Target, a bacterial DUF2255 family protein: MAKWTAAELTRIAETEELQLAAAGRDGTLRMPVTIWVVRHGRDLYVRSVNGADSAWLRTARDSGHGRIRAGSIDQDVDFAAADHALDDEIDHEYATKYQRYAASIIAEITSAKARSTTLRLLPRQ

Starting nanobody, numbered sequentially along its chain: QVQLVESGGGLVQPGGSLRLSCAASGFTFSSSHMTWVRQAPGKGPEWIAAITDSGHTFRTDSTKGRFTISRDNAKNTLYLQMTSLKPEDTALYYCAKLPKLGRRVLYRGPGTQVTVSS

All structures and effects on binding described here came from computation, not from experiment.

## Step 1: Position 103

The binder received tyrosine in place of Arg103, a CDR3 residue that formed a salt bridge with the target's Glu108. Predicted affinity was lower, and the starting design remained the current lead. The variant could not be placed reliably on the target, but a neutral tyrosine cannot pair charges with glutamate, which may explain the loss.

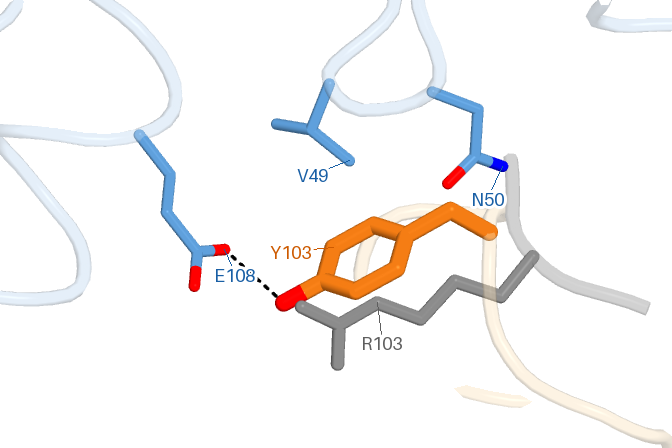
Tyrosine (orange) in place of Arg103 (gray), with target residues Val49, Asn50 and Glu108 in blue. Dashes in these pictures mark polar contacts in a single prediction; the text goes by what most predictions agree on, which may be fewer bonds.

## Step 2: Positions 52 and 58

Two CDR2 substitutions came together: tyrosine in place of Thr52, which lay against the target's Gln19, and tyrosine in place of Phe58, which touched the target's Gln19, Ala21 and Pro32. The pair was predicted to impair binding and was dropped. The modelled arrangement was uncertain, and neither substitution could be blamed individually.

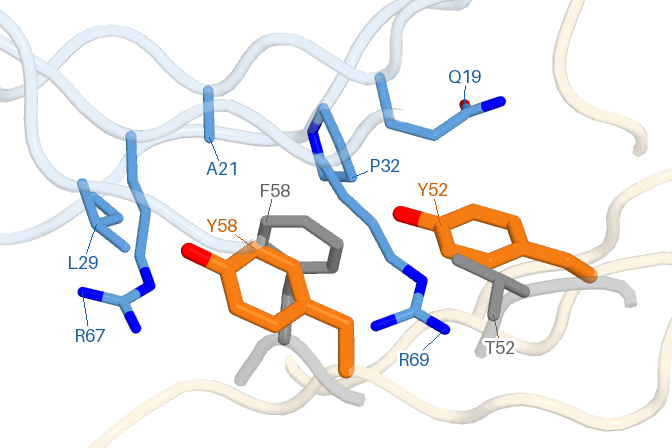
Tyrosines in place of Thr52 and Phe58, with target residues including Gln19, Ala21 and Pro32.

## Step 3: Position 98

Tryptophan was tried in place of Leu98, which rested on the target's Met31 and Pro32 from CDR3. The result was a predicted loss, so leucine stayed. No dependable contacts emerged, although the indole ring may have been too large for this space.

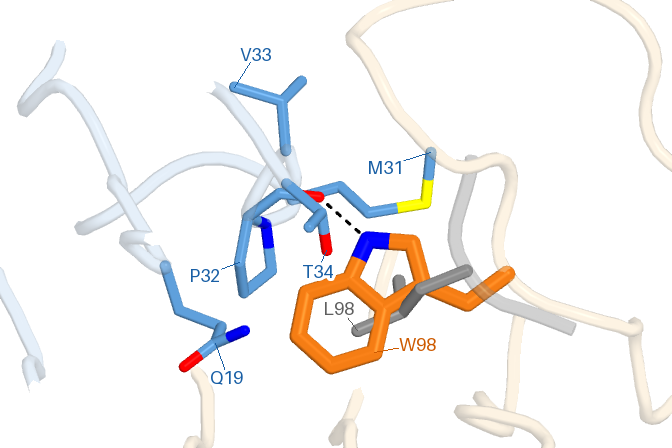
Tryptophan in place of Leu98, with the target's Gln19 and Met31 through Thr34.

## Step 4: Positions 33 and 103

This variant carried tyrosine in place of His33 and asparagine in place of Arg103. The CDR1 histidine had touched the target's Gln19 and Thr34, hydrogen bonding to the former, while the arginine had paired with the target's Glu108. The combination was predicted to be harmful and was discarded. Its binding geometry was unresolved. Removing the positive charge may again have mattered, but the two effects could not be separated.

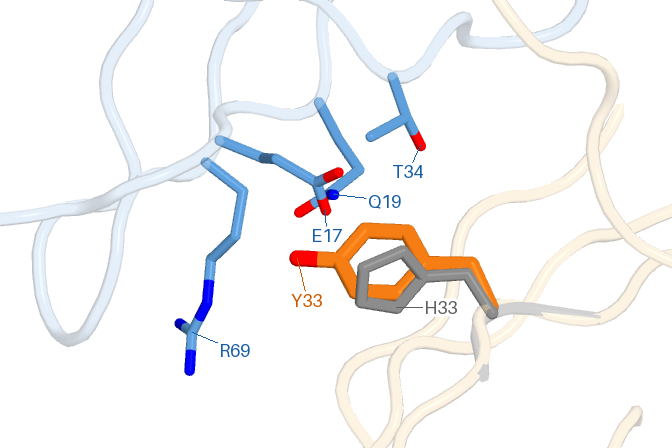
Tyrosine in place of His33, overlaid on the earlier design's pose, with the target's Glu17, Gln19, Thr34 and Arg69.

## Step 5: Positions 33 and 99

Threonine in place of His33 was combined with leucine in place of Pro99. The histidine had contacted the target's Gln19 and Thr34, and the CDR3 proline had shared a main-chain hydrogen bond with that same Thr34. The variant was expected to be a weaker binder and was set aside. With no trustworthy model of the complex, the cause stayed open.

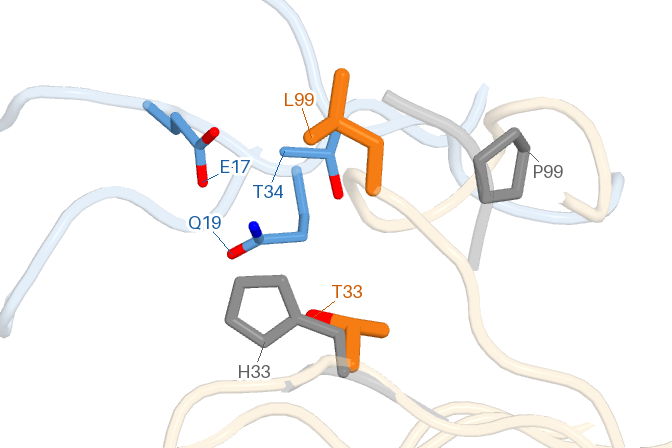
Threonine in place of His33 and leucine in place of Pro99, overlaid on the earlier pose, with the target's Glu17, Gln19 and Thr34.

## Step 6: Position 100

In CDR3, leucine went in place of Lys100, the salt-bridge partner of the target's Glu17. Predicted affinity fell, and lysine was retained. Where the leucine would sit was unclear, but it probably left the acidic side chain without a compensating charge.

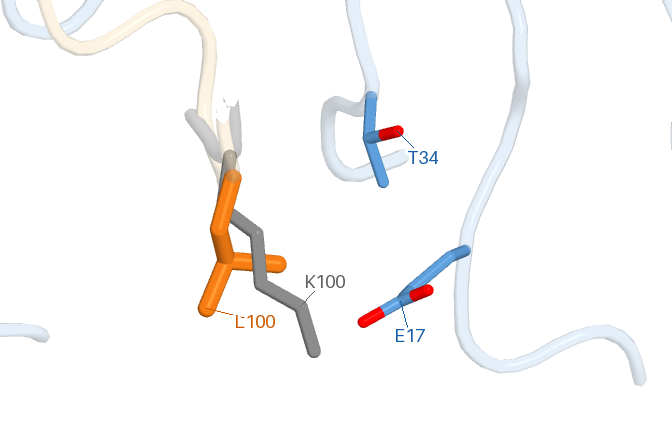
Leucine in place of Lys100, with the target's Glu17 and Thr34.

## Step 7: Positions 33 and 99

The binder took tyrosine in place of His33 and serine in place of Pro99. Both original residues had contacted the target's Thr34, and the histidine also its Gln19. A predicted loss followed, leaving the current lead unchanged. The complex was too uncertain to show which substitution was responsible.

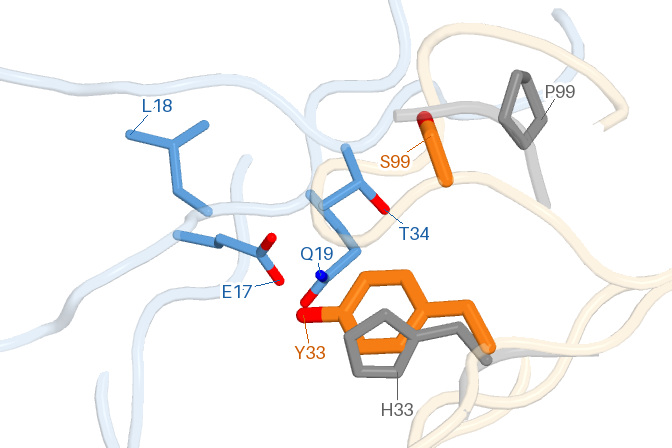
Tyrosine in place of His33 and serine in place of Pro99, overlaid on the earlier pose, with the target's Glu17, Leu18, Gln19 and Thr34.

## Step 8: Position 52

Histidine was introduced in place of Thr52, the CDR2 residue beside the target's Gln19. It was predicted to impair binding and was not kept. The variant had no well-defined orientation on the target, so contacts offered no explanation.

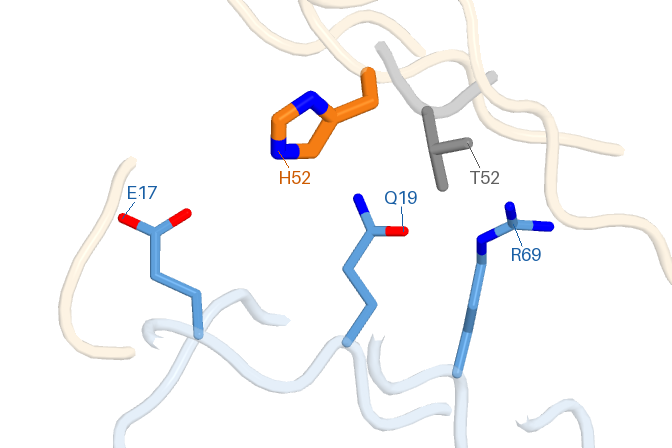
Histidine in place of Thr52, with the target's Glu17, Gln19 and Arg69.

## Step 9: Position 99

The sole substitution was tyrosine in place of Pro99, whose backbone hydrogen bonded to that of the target's Thr34. Predicted affinity was lower than for the current lead, and proline stayed. New contacts could not be established. Because any residue can supply a backbone carbonyl, proline's contribution may have been to restrain the shape of the loop.

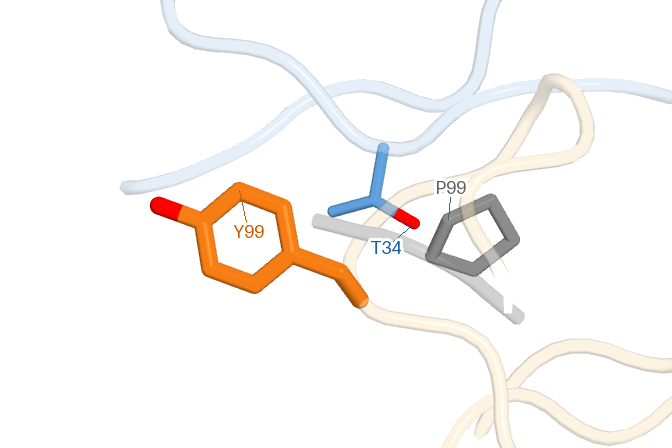
Tyrosine in place of Pro99, overlaid on the earlier pose, with the target's Thr34.

## Step 10: Position 99

Phenylalanine in place of Pro99 altered the same backbone partner of the target's Thr34. This too was predicted to be harmful, and the starting design was still the current lead. Although no reliable structure resulted, the loss with both aromatic rings pointed to added bulk or the missing proline more than to tyrosine's hydroxyl.

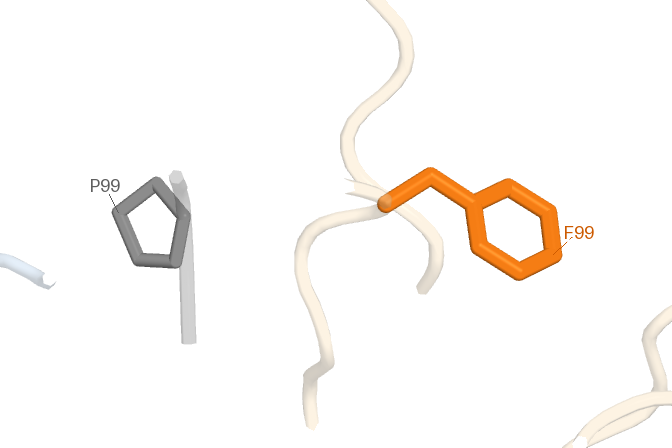
Phenylalanine in place of Pro99, overlaid on the earlier pose, with no target residue near enough to be drawn.

## Step 11: Positions 35 and 56

Isoleucine in place of Thr35 in CDR1 accompanied glutamate in place of His56 in CDR2. The threonine had only grazed the target's Met31, while the histidine had lain against the target's Arg69 and hydrogen bonded to its Asp74. The pair brought a predicted gain and became the current lead.

Ile35 now rested on the target's Pro32, and Glu56 on its Gly71. The binder's His33 left the target's Gln19 to hydrogen bond with its Glu17, and framework Trp47 gained hydrogen bonds to the target backbone at Leu29 and Arg30. The binder's Ala50 lost contact with the target's Pro32. Better nonpolar packing and an acidic group near the target's Arg69 were both plausible contributors, but neither substitution was tested alone.

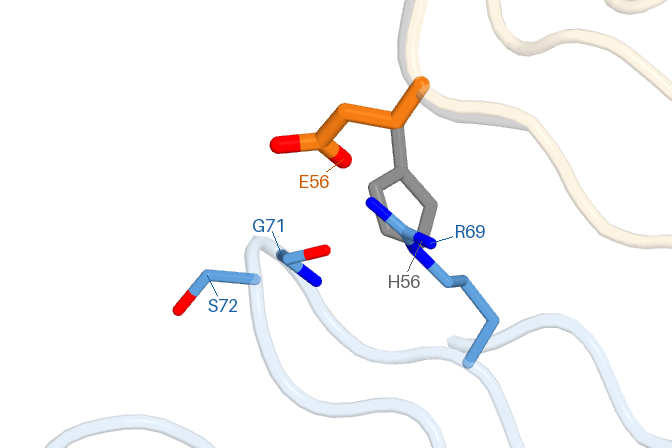
Glutamate in place of His56, with the old binder overlaid on the new pose beside the target's Arg69, Gly71 and Ser72.

## Step 12: Position 52

The current lead received tyrosine in place of Thr52, which touched the target's Gln19. Predicted affinity was higher, and the substitution was carried forward.

Tyr52 kept the same partner. Elsewhere, the binder's Glu56 formed a salt bridge with the target's Arg69, and the binder's Arg104 met the target's Asn50. The ring may have settled CDR2 in a position that allowed the charge pair. The contrast with step 2 could reflect either the accompanying Tyr58 there or the different background here.

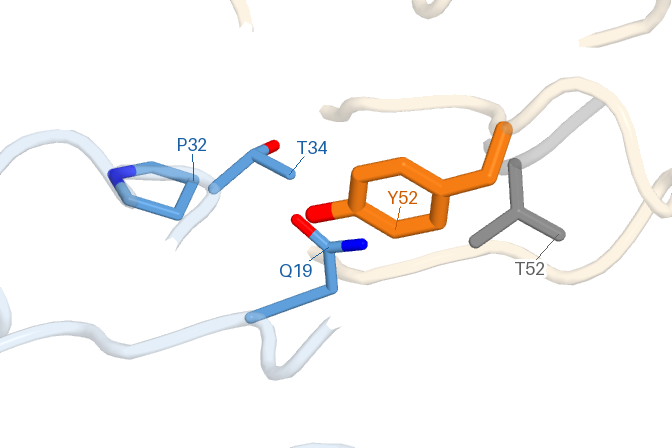
Tyrosine in place of Thr52, with the target's Gln19, Pro32 and Thr34.

## Step 13: Position 98

Isoleucine was tried in place of Leu98, which by now only brushed the target's Met31 and Pro32. The predicted gain was large, and this variant became the current lead.

Ile98 made only marginal contact with the target's Pro32 and Thr34, while the binder's Phe58 gained contact with the target's Leu29. These small changes did not account for the size of the effect. Isoleucine branches closer to the backbone and may have steadied the base of CDR3.

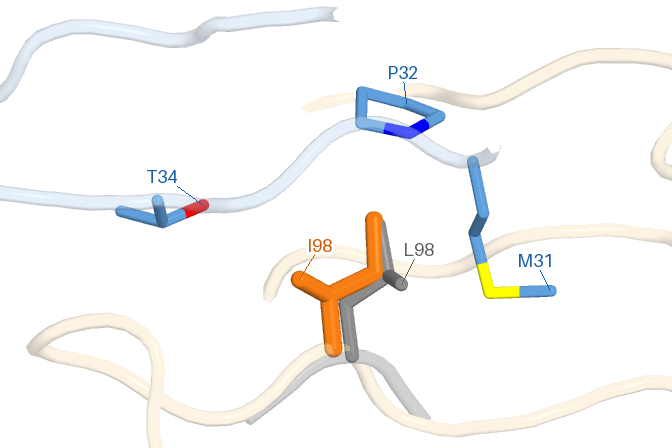
Isoleucine in place of Leu98, with the target's Met31, Pro32 and Thr34.

## Step 14: Position 33

Tyrosine in place of His33 was tested on its own. The histidine had hydrogen bonded to the target's Glu17 and lain against its Thr34. The variant was expected to be a far weaker binder, so histidine stayed.

Tyr33 preserved both interactions and also pressed against the target's Glu17, but the binder's Phe58 lost contact with the target's Leu29. The larger ring may have displaced the binder enough to disturb packing elsewhere.

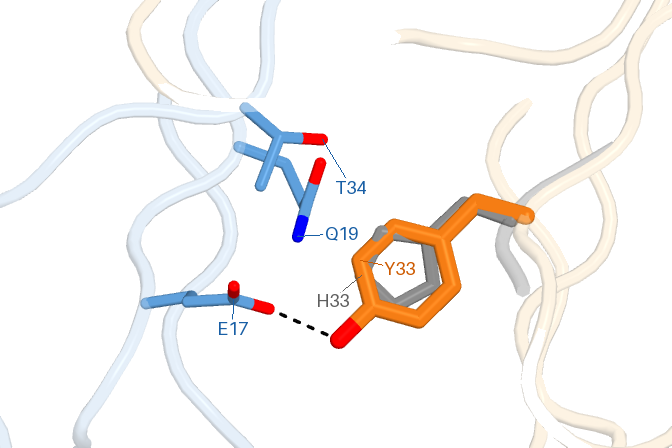
Tyrosine in place of His33, with the target's Glu17, Gln19 and Thr34.

## Step 15: Position 52

Tryptophan went in place of Tyr52, which sat against the target's Gln19. Predicted affinity was much lower, and tyrosine was retained.

Trp52 reached the target's Pro32 and Arg69 as well as its Gln19, so lost contacts did not explain the outcome. The indole may have fitted poorly or crowded that arginine, the partner of the binder's Glu56.

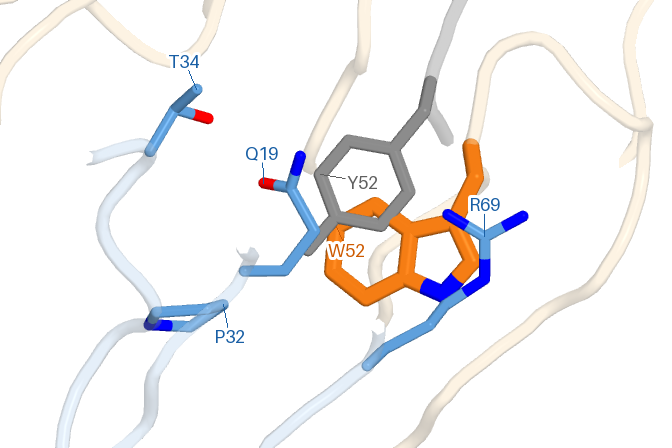
Tryptophan in place of Tyr52, with the target's Gln19, Pro32, Thr34 and Arg69.

## The resulting design

The best design was that of step 13, with isoleucine in place of Thr35, tyrosine in place of Thr52, glutamate in place of His56 and isoleucine in place of Leu98. Its predicted affinity was far higher than that of the starting nanobody, and its interface was modelled with confidence.

Final sequence: QVQLVESGGGLVQPGGSLRLSCAASGFTFSSSHMIWVRQAPGKGPEWIAAIYDSGETFRTDSTKGRFTISRDNAKNTLYLQMTSLKPEDTALYYCAKIPKLGRRVLYRGPGTQVTVSS

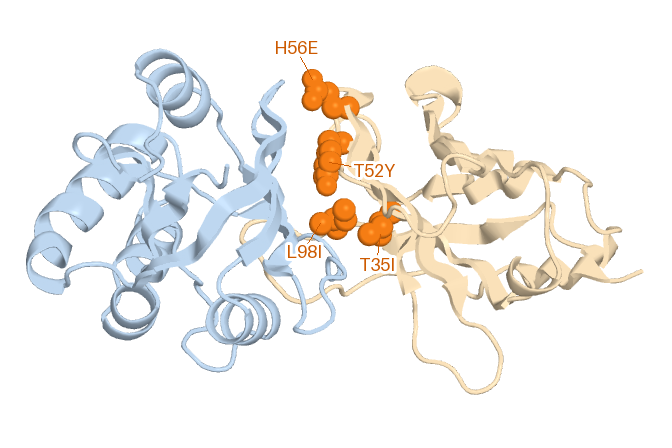
The final complex, with the target pale blue, the binder pale orange and the side chains that differ from the start as orange spheres.

## What the target wants from a binder

The predictions favored complementary charges around a largely nonpolar patch. The binder's Lys100, Arg103 and Glu56 paired with the target's Glu17, Glu108 and Arg69, respectively. The binder's Ile35, Val37, Trp47 and Phe58 covered the target surface around Met31 and Pro32. In CDR3, Leu101 and Gly102, which were never varied, made main-chain hydrogen bonds to the target's Thr34.

Fit appeared to matter more than added contact. The preferred binder residues were histidine at 33, facing the target's Glu17 and Thr34, tyrosine at 52, against the target's Gln19, and isoleucine at 98 followed by proline at 99, which may together shape CDR3. The predictions argued against neutral replacements for Lys100 or Arg103, aromatic rings at 99, tyrosine at 33, histidine at 52 (tested only in the starting design), and tryptophan at either 52 or 98.